The starting design was a nanobody that lay across a secondary thiamine-phosphate synthase from the DPANN group, using both its CDR loops and its framework. All poses and binding changes here are a model's predictions, not experimental observations.

Target sequence: MMKTIGINTTKKEEILDITPRIEEIIQESGVKEGLCSIYSKHTTASIIINENDDPCVQEDILKFFSQTVKKGVWTHDFSGRCDRDQNGNCHIKASMIGPSETVPIKDGKLLLGRWQSIFFCEFDGPRSPREIVVTILGRE

Starting nanobody, numbered sequentially along the chain: EVQLVESGGGQVETGGSLRLSCQASGSTSDIRYYAWFRQRPGKEREFVATIGRSPYFPTYGSSVKGRFTISRDNAKSTVYLQMNSLKPEDTAVYYCYASGRSDSSWGQGTQVTVSS

Backbone model:
């Protein structure tokens, strides 16, 4: 089974919990054991698994990337041979994390630890729509 | 097991408001998140909102963002969906969902009808 999740982001940067939408797709698939692939179709966004229990963790993740990957200093931003979209930092942040995660399915659920959630990270918002492809592969 | 009972559905005019409630009972301490889904006539079930163990950063579906607010009261084991600025396209059966480590549960749904 393959489904696309559409998301509208509303801030320049944000982290959105997409776990419930993925679990609903798994339930629709009827797959009890297998793999779930979560893939972002965008060069300035990423997929991450991290904690959803402390909002400060999400703030710290965004703060770290913003402090480390400065805006306005990349060739993409200003060179005449480039697009000059002023988002070179966004591309770099997305590349550092990556566009996908793979999570096992057990007993018809994502095999996540107590503190783990699956997030979509927007680095170049607002965007409408952002597309996430969820692919379910069953063992049977 | 966790059991979920929705309430607060009904009929309302366009531009109106409703507040849905979802009472959870049973093994509620293991719940990772609550969510609301809805099924519009002739459509697949769609995501509305989710709230995790931390209530500060809920996530919303695109069609309801800015109009709906999810919240929870842990002392009462109750999840709420405040629906403002309702539109005819919000007419649906609304389902509460709870996901834990080893189990998950759906409520039976509550009908919301938004008239012109």
């Amino acid at each position: 089974m393959m489904k696309t999740i559409g998301i509208n982001t509303t801030k320049k940067e944000e982290i959105l919990d997409i776990t419930p939408r993925i679990e609903e797709i798994i339930q629709e698939s009827g797959v009890k054991e297998g793999l779930c692939s979560i893939y972002s179709k965008h060069t300035t966004a990423s997929i991450i698994i991290n904690e959803n229990d402390d909002p400060c963790v999400q703030e710290d993740i965004l703060k770290f990337f913003s402090q480390t990957v400065k805006k306005g200093v990349w060739t993409h931003d200003f060179s005449g041979r480039c697009d000059r979209d002023q988002n070179g930092n966004c591309h770099i942040k997305a590349s550092m994390i990556g566009p996908s995660e793979t999570v096992p399915i057990k007993d018809g659920k994502l095999l996540l630890g107590r503190w783990q959630s699956i997030f979509f990270c927007e680095f170049d918002g607002p965007r409408s729509p952002r597309e996430i492809v969820v692919t379910i592969l069953g063992r049977e | 097991e966790v059991q979920l009972v929705e309430s607060g559905g009904g009929q309302v005019e366009t531009g109106g408001s409703l507040r849905l409630s979802c009472q959870a009972s049973g093994s509620t301490s293991d719940i990772r998140y609550y969510a609301w889904f809805r099924q519009r006539p002739g459509k697949e079930r769609e995501f509305v909102a989710t709230i995790g163990r931390s209530p500060y950063f809920p996530t919303y579906g695109s069609s309801v963002k800015g109009r709906f607010t999810i919240s929870r009261d842990n002392a009462k084991s109750t999840v709420y969906l405040q629906m403002n600025s309702l539109k005819p396209e919000d007419t649906a059966v609304y389902y509460c969902y709870a996901s834990g480590r080893s189990d998950s549960s759906w409520g039976q749904g509550t009908q919301v009808t938004v008239s012109s």

The nanobody's Y33, F37, F47 and T50 gathered around P20 in a target helix, while its Y97, S99 and W106 made hydrogen bonds to E23 or Q27 further along. CDR2 reached the target's D53 and P55, and R32 of CDR1 met the loop around the target's L112. This design was the first baseline, and each mutant was built on and compared with the baseline of the moment.

Mutant F57W scored below the baseline. In CDR2, F57 had rested against the target's P55, a favorable pairing of ring with proline. With tryptophan the model could not place the nanobody reliably, perhaps because the larger ring did not fit. F57 stayed.

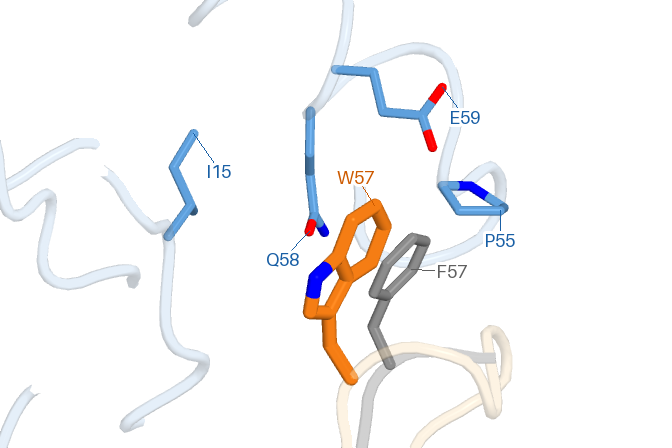
F57W near target P55, Q58 and E59, with the old side chain gray, the new one orange and target residues blue. Only one of the repeated predictions is pictured each time, with dashes for its possible hydrogen bonds; a bond that most other predictions lack is treated as absent in the text.

With T50F, computed binding went down. The small threonine of CDR2 had touched the target's P20, already surrounded by nanobody aromatics. The mutant had no dependable pose, plausibly because another ring overfilled that space, and it was dropped.

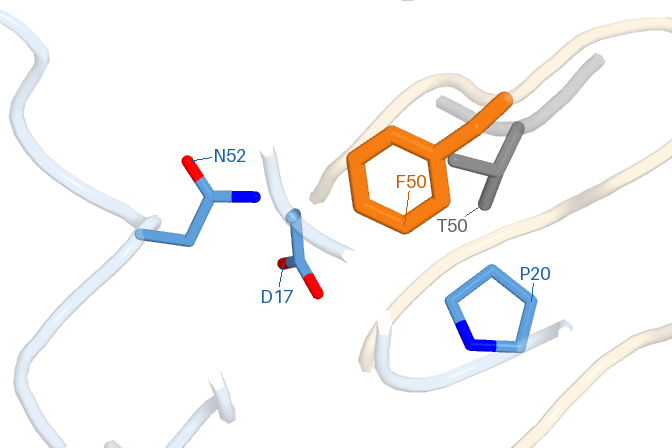
T50F beside target D17, P20 and N52.

The double mutant R32K, D103R scored level with the baseline. R32 had lain against the target's L112 and hydrogen-bonded to the Q116 backbone. Lysine lost the L112 contact but bonded to the backbone of G113, R114 and Q116, possibly an even trade. In CDR3, position 103 only grazed the target's K109 with either charge. Neither substitution was kept.

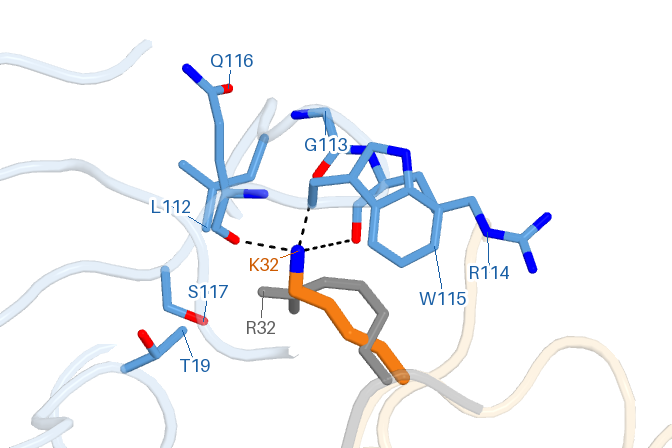
R32K with the target stretch from L112 to S117.

Y97F left computed binding about where it was. Removing the hydroxyl from this CDR3 ring cost its hydrogen bond and most of its contact with the target's Q27, and R32 lost its bond to Q116. New contacts, from the nanobody's T59 to L16 and its S104 to K109, may have compensated. Tyrosine was retained.

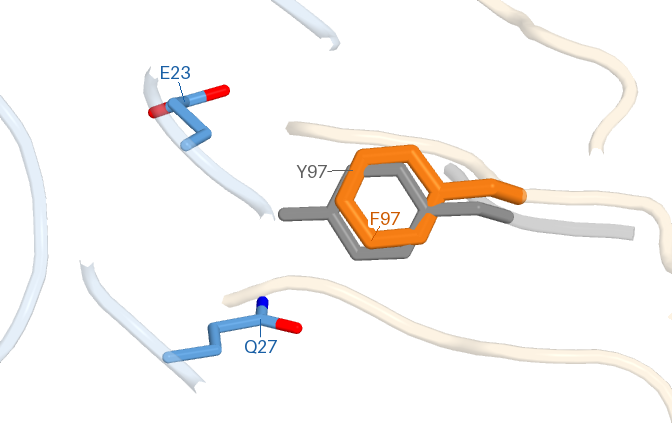
Y97F next to target E23 and Q27.

S54Y was expected to be a weaker binder. The CDR2 serine had sat against the target's D53, where the two loops approached closely. A bulky ring may have kept them apart, though no trustworthy pose emerged to show it. The baseline stood.

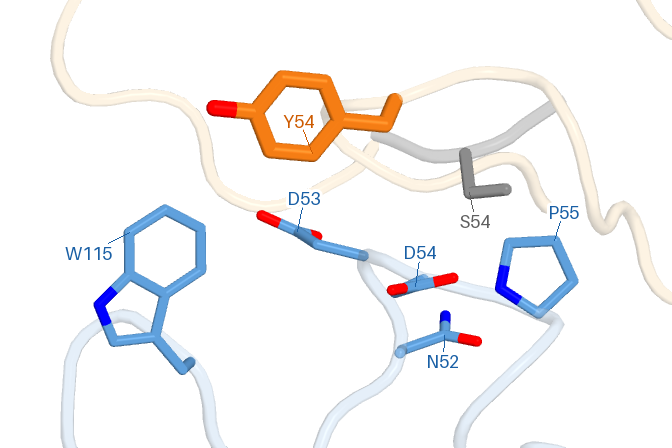
S54Y facing target N52, D53, D54 and P55.

Computed binding fell with R53K. The CDR2 arginine had formed a salt bridge with the target's D53, despite the like-charged R114 nearby. Lysine preserved the charge, yet left the pose uncertain, suggesting that arginine's reach or its flat, hydrogen-bonding tip mattered. R53 remained.

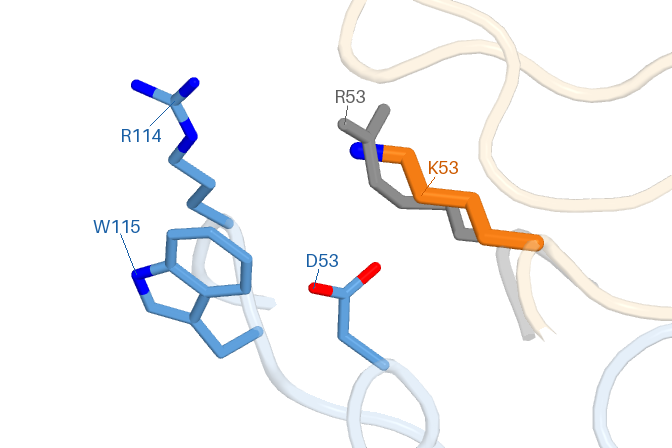
R53K among target D53, R114 and W115.

A35P scored below the baseline. This alanine at the end of CDR1 had only brushed the target's P20, and the mutant could not be docked with confidence. Proline removes a backbone hydrogen-bond donor and restricts the chain, so it may have disturbed the nanobody's own structure. It was discarded.

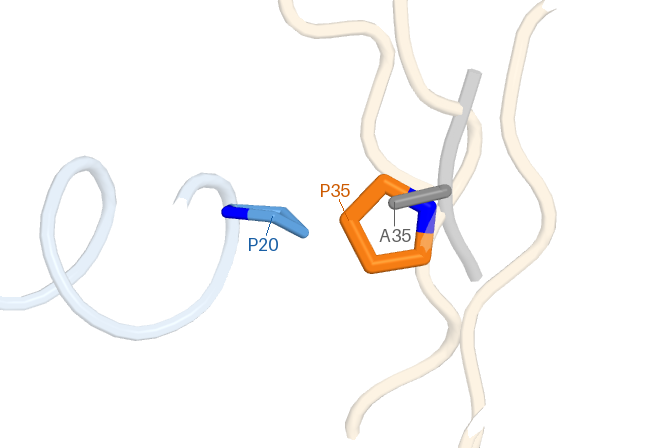
A35P opposite target P20.

With R101T, computed binding went up. The CDR3 arginine had hovered at the edge of the target's K109 and R114, both positive like itself. Threonine settled against R114, probably helped by the removal of that repulsion. The nanobody's Y97 also gained a hydrogen bond to E23, and its T59 a contact with L16. This mutant became the baseline.

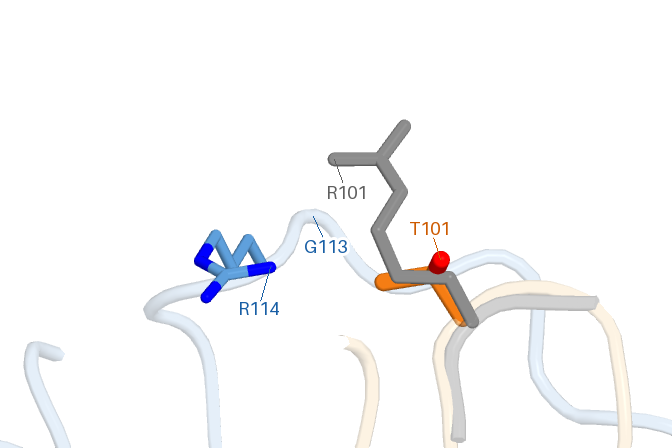
R101T beside target G113 and R114.

S54V was expected to bind more weakly than that baseline. Serine now hydrogen-bonded to the backbone of the target's D53. Valine kept the contact but lost the bond, and R32 slipped off the target's L112. Together with the tyrosine result, this suggested that position 54 preferred a compact polar residue, and serine stayed.

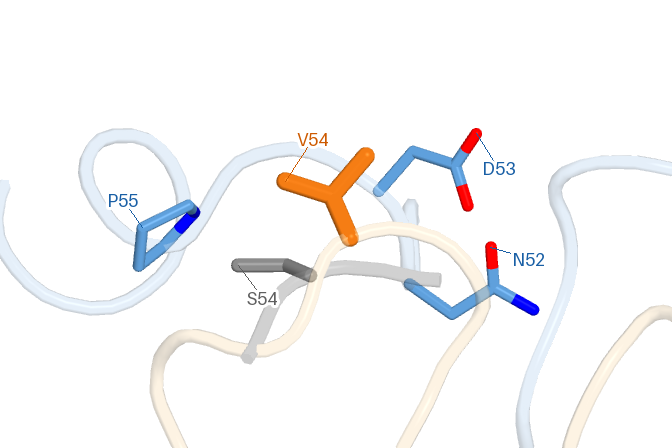
S54V near target N52, D53 and P55.

The pair G52N, S104Y scored above the baseline. In CDR2, glycine had made no lasting contact, whereas asparagine hydrogen-bonded to the backbone of the target's own N52. In CDR3, tyrosine lay along the target's Q27 and K109, which serine had scarcely reached. CDR1 gave up contacts with the target's L112, T19 and P20. Either substitution could have supplied the gain, and both were carried forward.

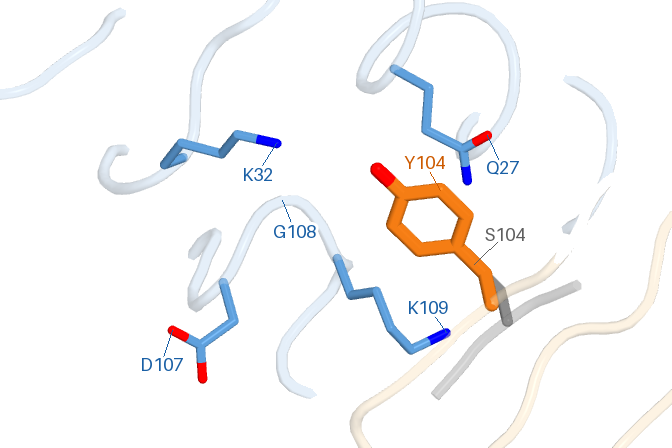
S104Y with target Q27, G108 and K109.

D103F raised computed binding. Phenylalanine, like aspartate, hardly met the target's K109, so its own contacts did not explain the result. The effect may have been indirect: the nanobody's S29 and R32 picked up contacts with R114, and R32 formed a salt bridge with E23, although some contacts with the target's E24, Q27 and K109 were lost. F103 joined the baseline.

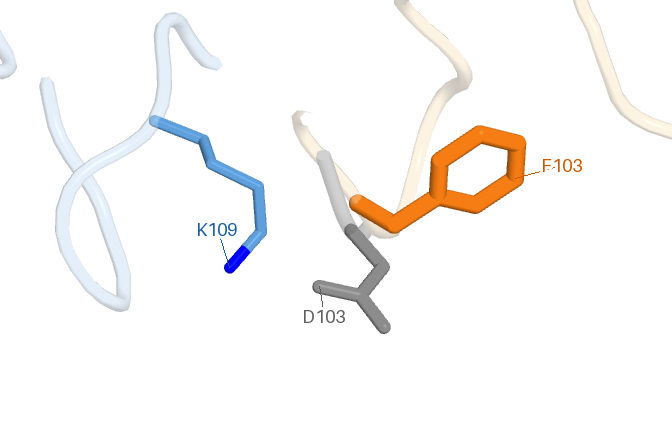
D103F near target K109.

Mutant A35Y, S99G scored far below the baseline. A35 had by now come to rest on the target's P20, and S99 in CDR3 hydrogen-bonded to E23. The model found no convincing pose. Tyrosine may have crowded P20, while glycine removed a hydroxyl and could have loosened the loop, but the effects could not be separated. Both were rejected.

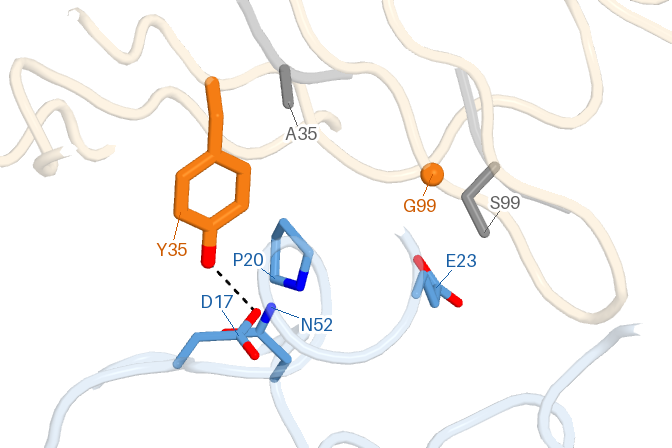
A35Y and S99G with target D17, P20 and E23.

Computed binding dropped sharply with S29Q, S99N. In CDR1, glutamine lost the backbone hydrogen bond that S29 had made to the target's R114. Asparagine at 99 bonded to the target's K109 instead of E23, and the nanobody's Y33 and A35 lost packing against the helix. That looser grip was a plausible cause, though neither substitution could be blamed alone. The baseline was unchanged.

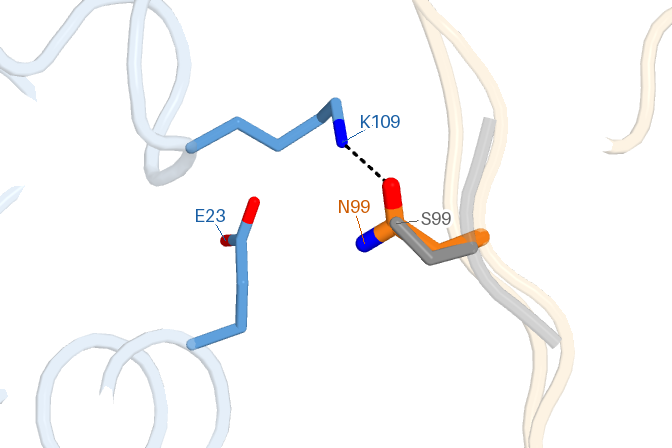
S99N between target E23 and K109.

N52I, S102V was expected to be a much weaker binder. Isoleucine still touched the target's N52 but could not replace asparagine's hydrogen bond to its backbone. The nanobody also lost the S29 bond to R114 and the R32 salt bridge to E23, despite new CDR3 contacts. Position 102 remained marginal to the target's K109, making isoleucine the likelier cause. Neither substitution was kept.

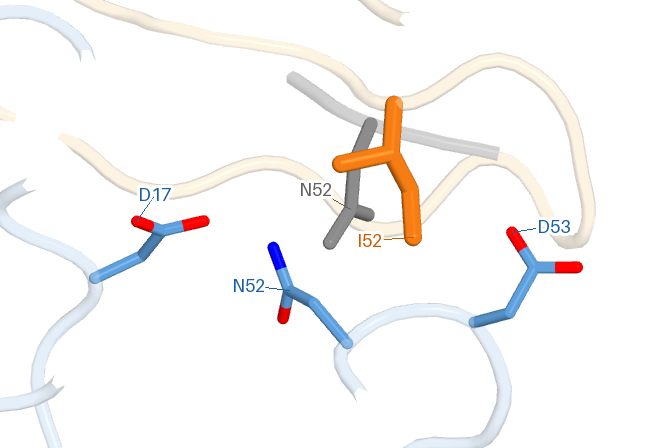
N52I beside target D17, N52 and D53.

Y33N scored above the baseline. The CDR1 tyrosine had spanned the target's T19, P20 and E23 and hydrogen-bonded to E23. Asparagine kept P20 and bonded to D17 instead. The nanobody's R32 moved from R114 and Q116 toward the target's N52, while its D30 and R45 formed salt bridges with R114 and E24, respectively. The smaller side chain may have allowed better pairing of charges, and this became the baseline.

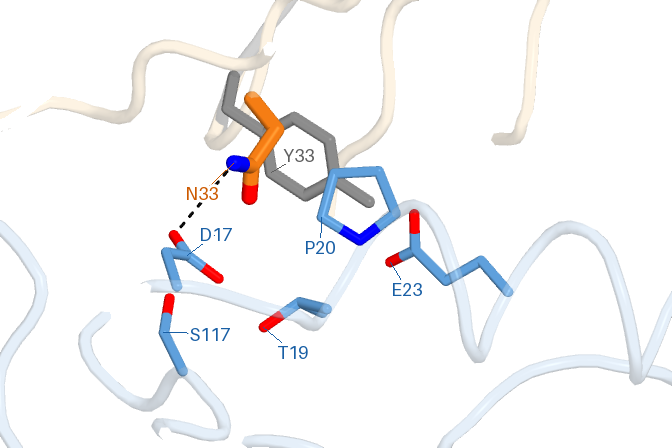
Y33N with target D17, T19, P20 and E23.

S54N made no clear difference to computed binding. Asparagine preserved serine's backbone-to-backbone hydrogen bond with the target's N52 and its contact with P55, and also touched D53. Framework residues S62 and K65 gained polar links to the target's N8 and E14, without net benefit. The result fitted a preference for compact polar residues at 54, and serine was retained.

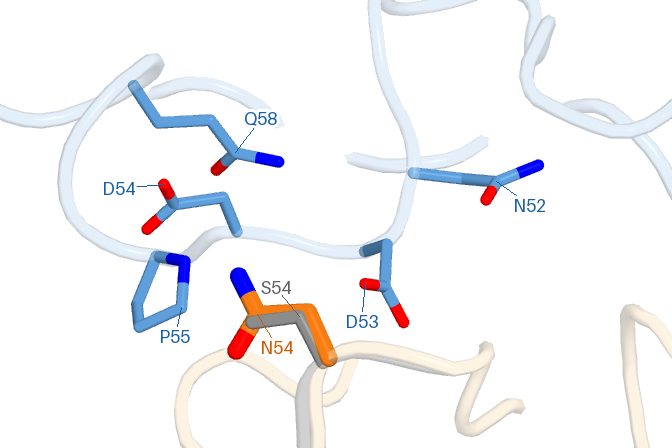
S54N facing target N52, D53 and P55.

S102Q scored about the same as the baseline. Both side chains only skimmed the target's K109, so this CDR3 position seemed to contribute little. S102 stayed.

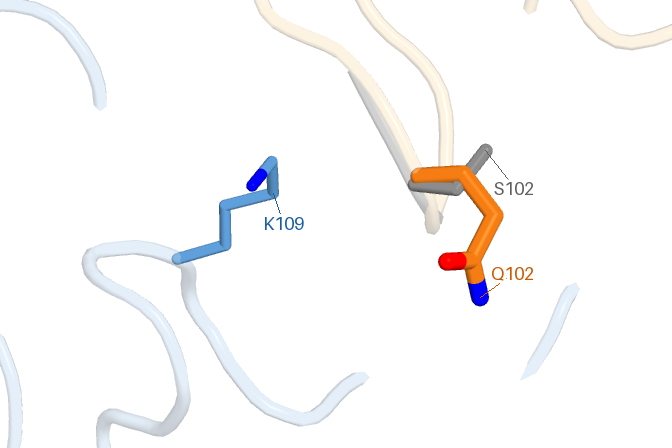
S102Q near target K109.

With N52F, computed binding went down steeply. The nanobody's N52 was by then hydrogen-bonded to the target's D17, a bond phenylalanine's side chain cannot make, and the mutant had no reliable pose. As with isoleucine, a hydrophobic group appeared unsuited to this polar site, and the substitution was dropped.

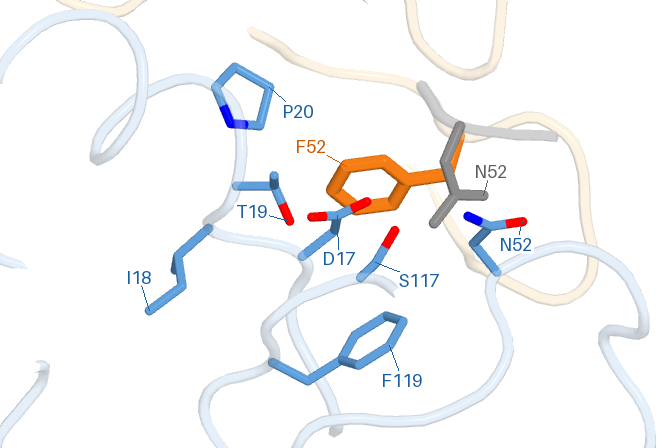
N52F laid onto the earlier design's pose, with target D17, T19, P20 and N52.

The best design overall carried Y33N, G52N, R101T, D103F and S104Y. It had a confidently modelled interface and was expected to be a far stronger binder than the start.

Final nanobody: EVQLVESGGGQVETGGSLRLSCQASGSTSDIRNYAWFRQRPGKEREFVATINRSPYFPTYGSSVKGRFTISRDNAKSTVYLQMNSLKPEDTAVYYCYASGTSFYSWGQGTQVTVSS

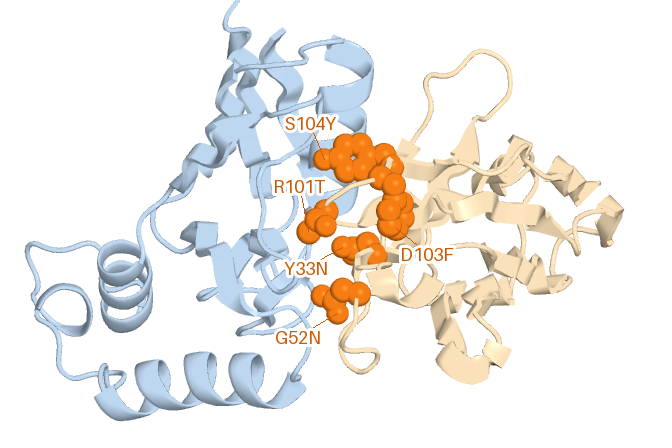
The final complex, with the target pale blue, the nanobody pale orange and side chains that differ from the start as orange spheres.

Taken together, the predictions favored a close fit around the target's P20, with the nanobody's small A35 and T50 beside F37, and polar partners on either side. Asparagines at 33 and 52 served the target's D17, while R32, Y97 and S99 served E23. Y104 and W106 lay along the helix near Q27, and R45 paired with E24. The target's R114 was best met by neutral or acidic neighbors, T101 and D30. Against the target's N52 to P55 stretch, the model preferred arginine at 53, serine or asparagine at 54, and phenylalanine over tryptophan at 57. Phenylalanine was also favored at 103, for reasons that remained unclear.

The predictions argued against hydrophobic side chains at 52, valine or tyrosine at 54, a ring at 50, proline at 35, lysine at 53 and arginine at 101. Tyrosine at 35 and replacements of S29 or S99 were also suspect, although they were tested only in pairs.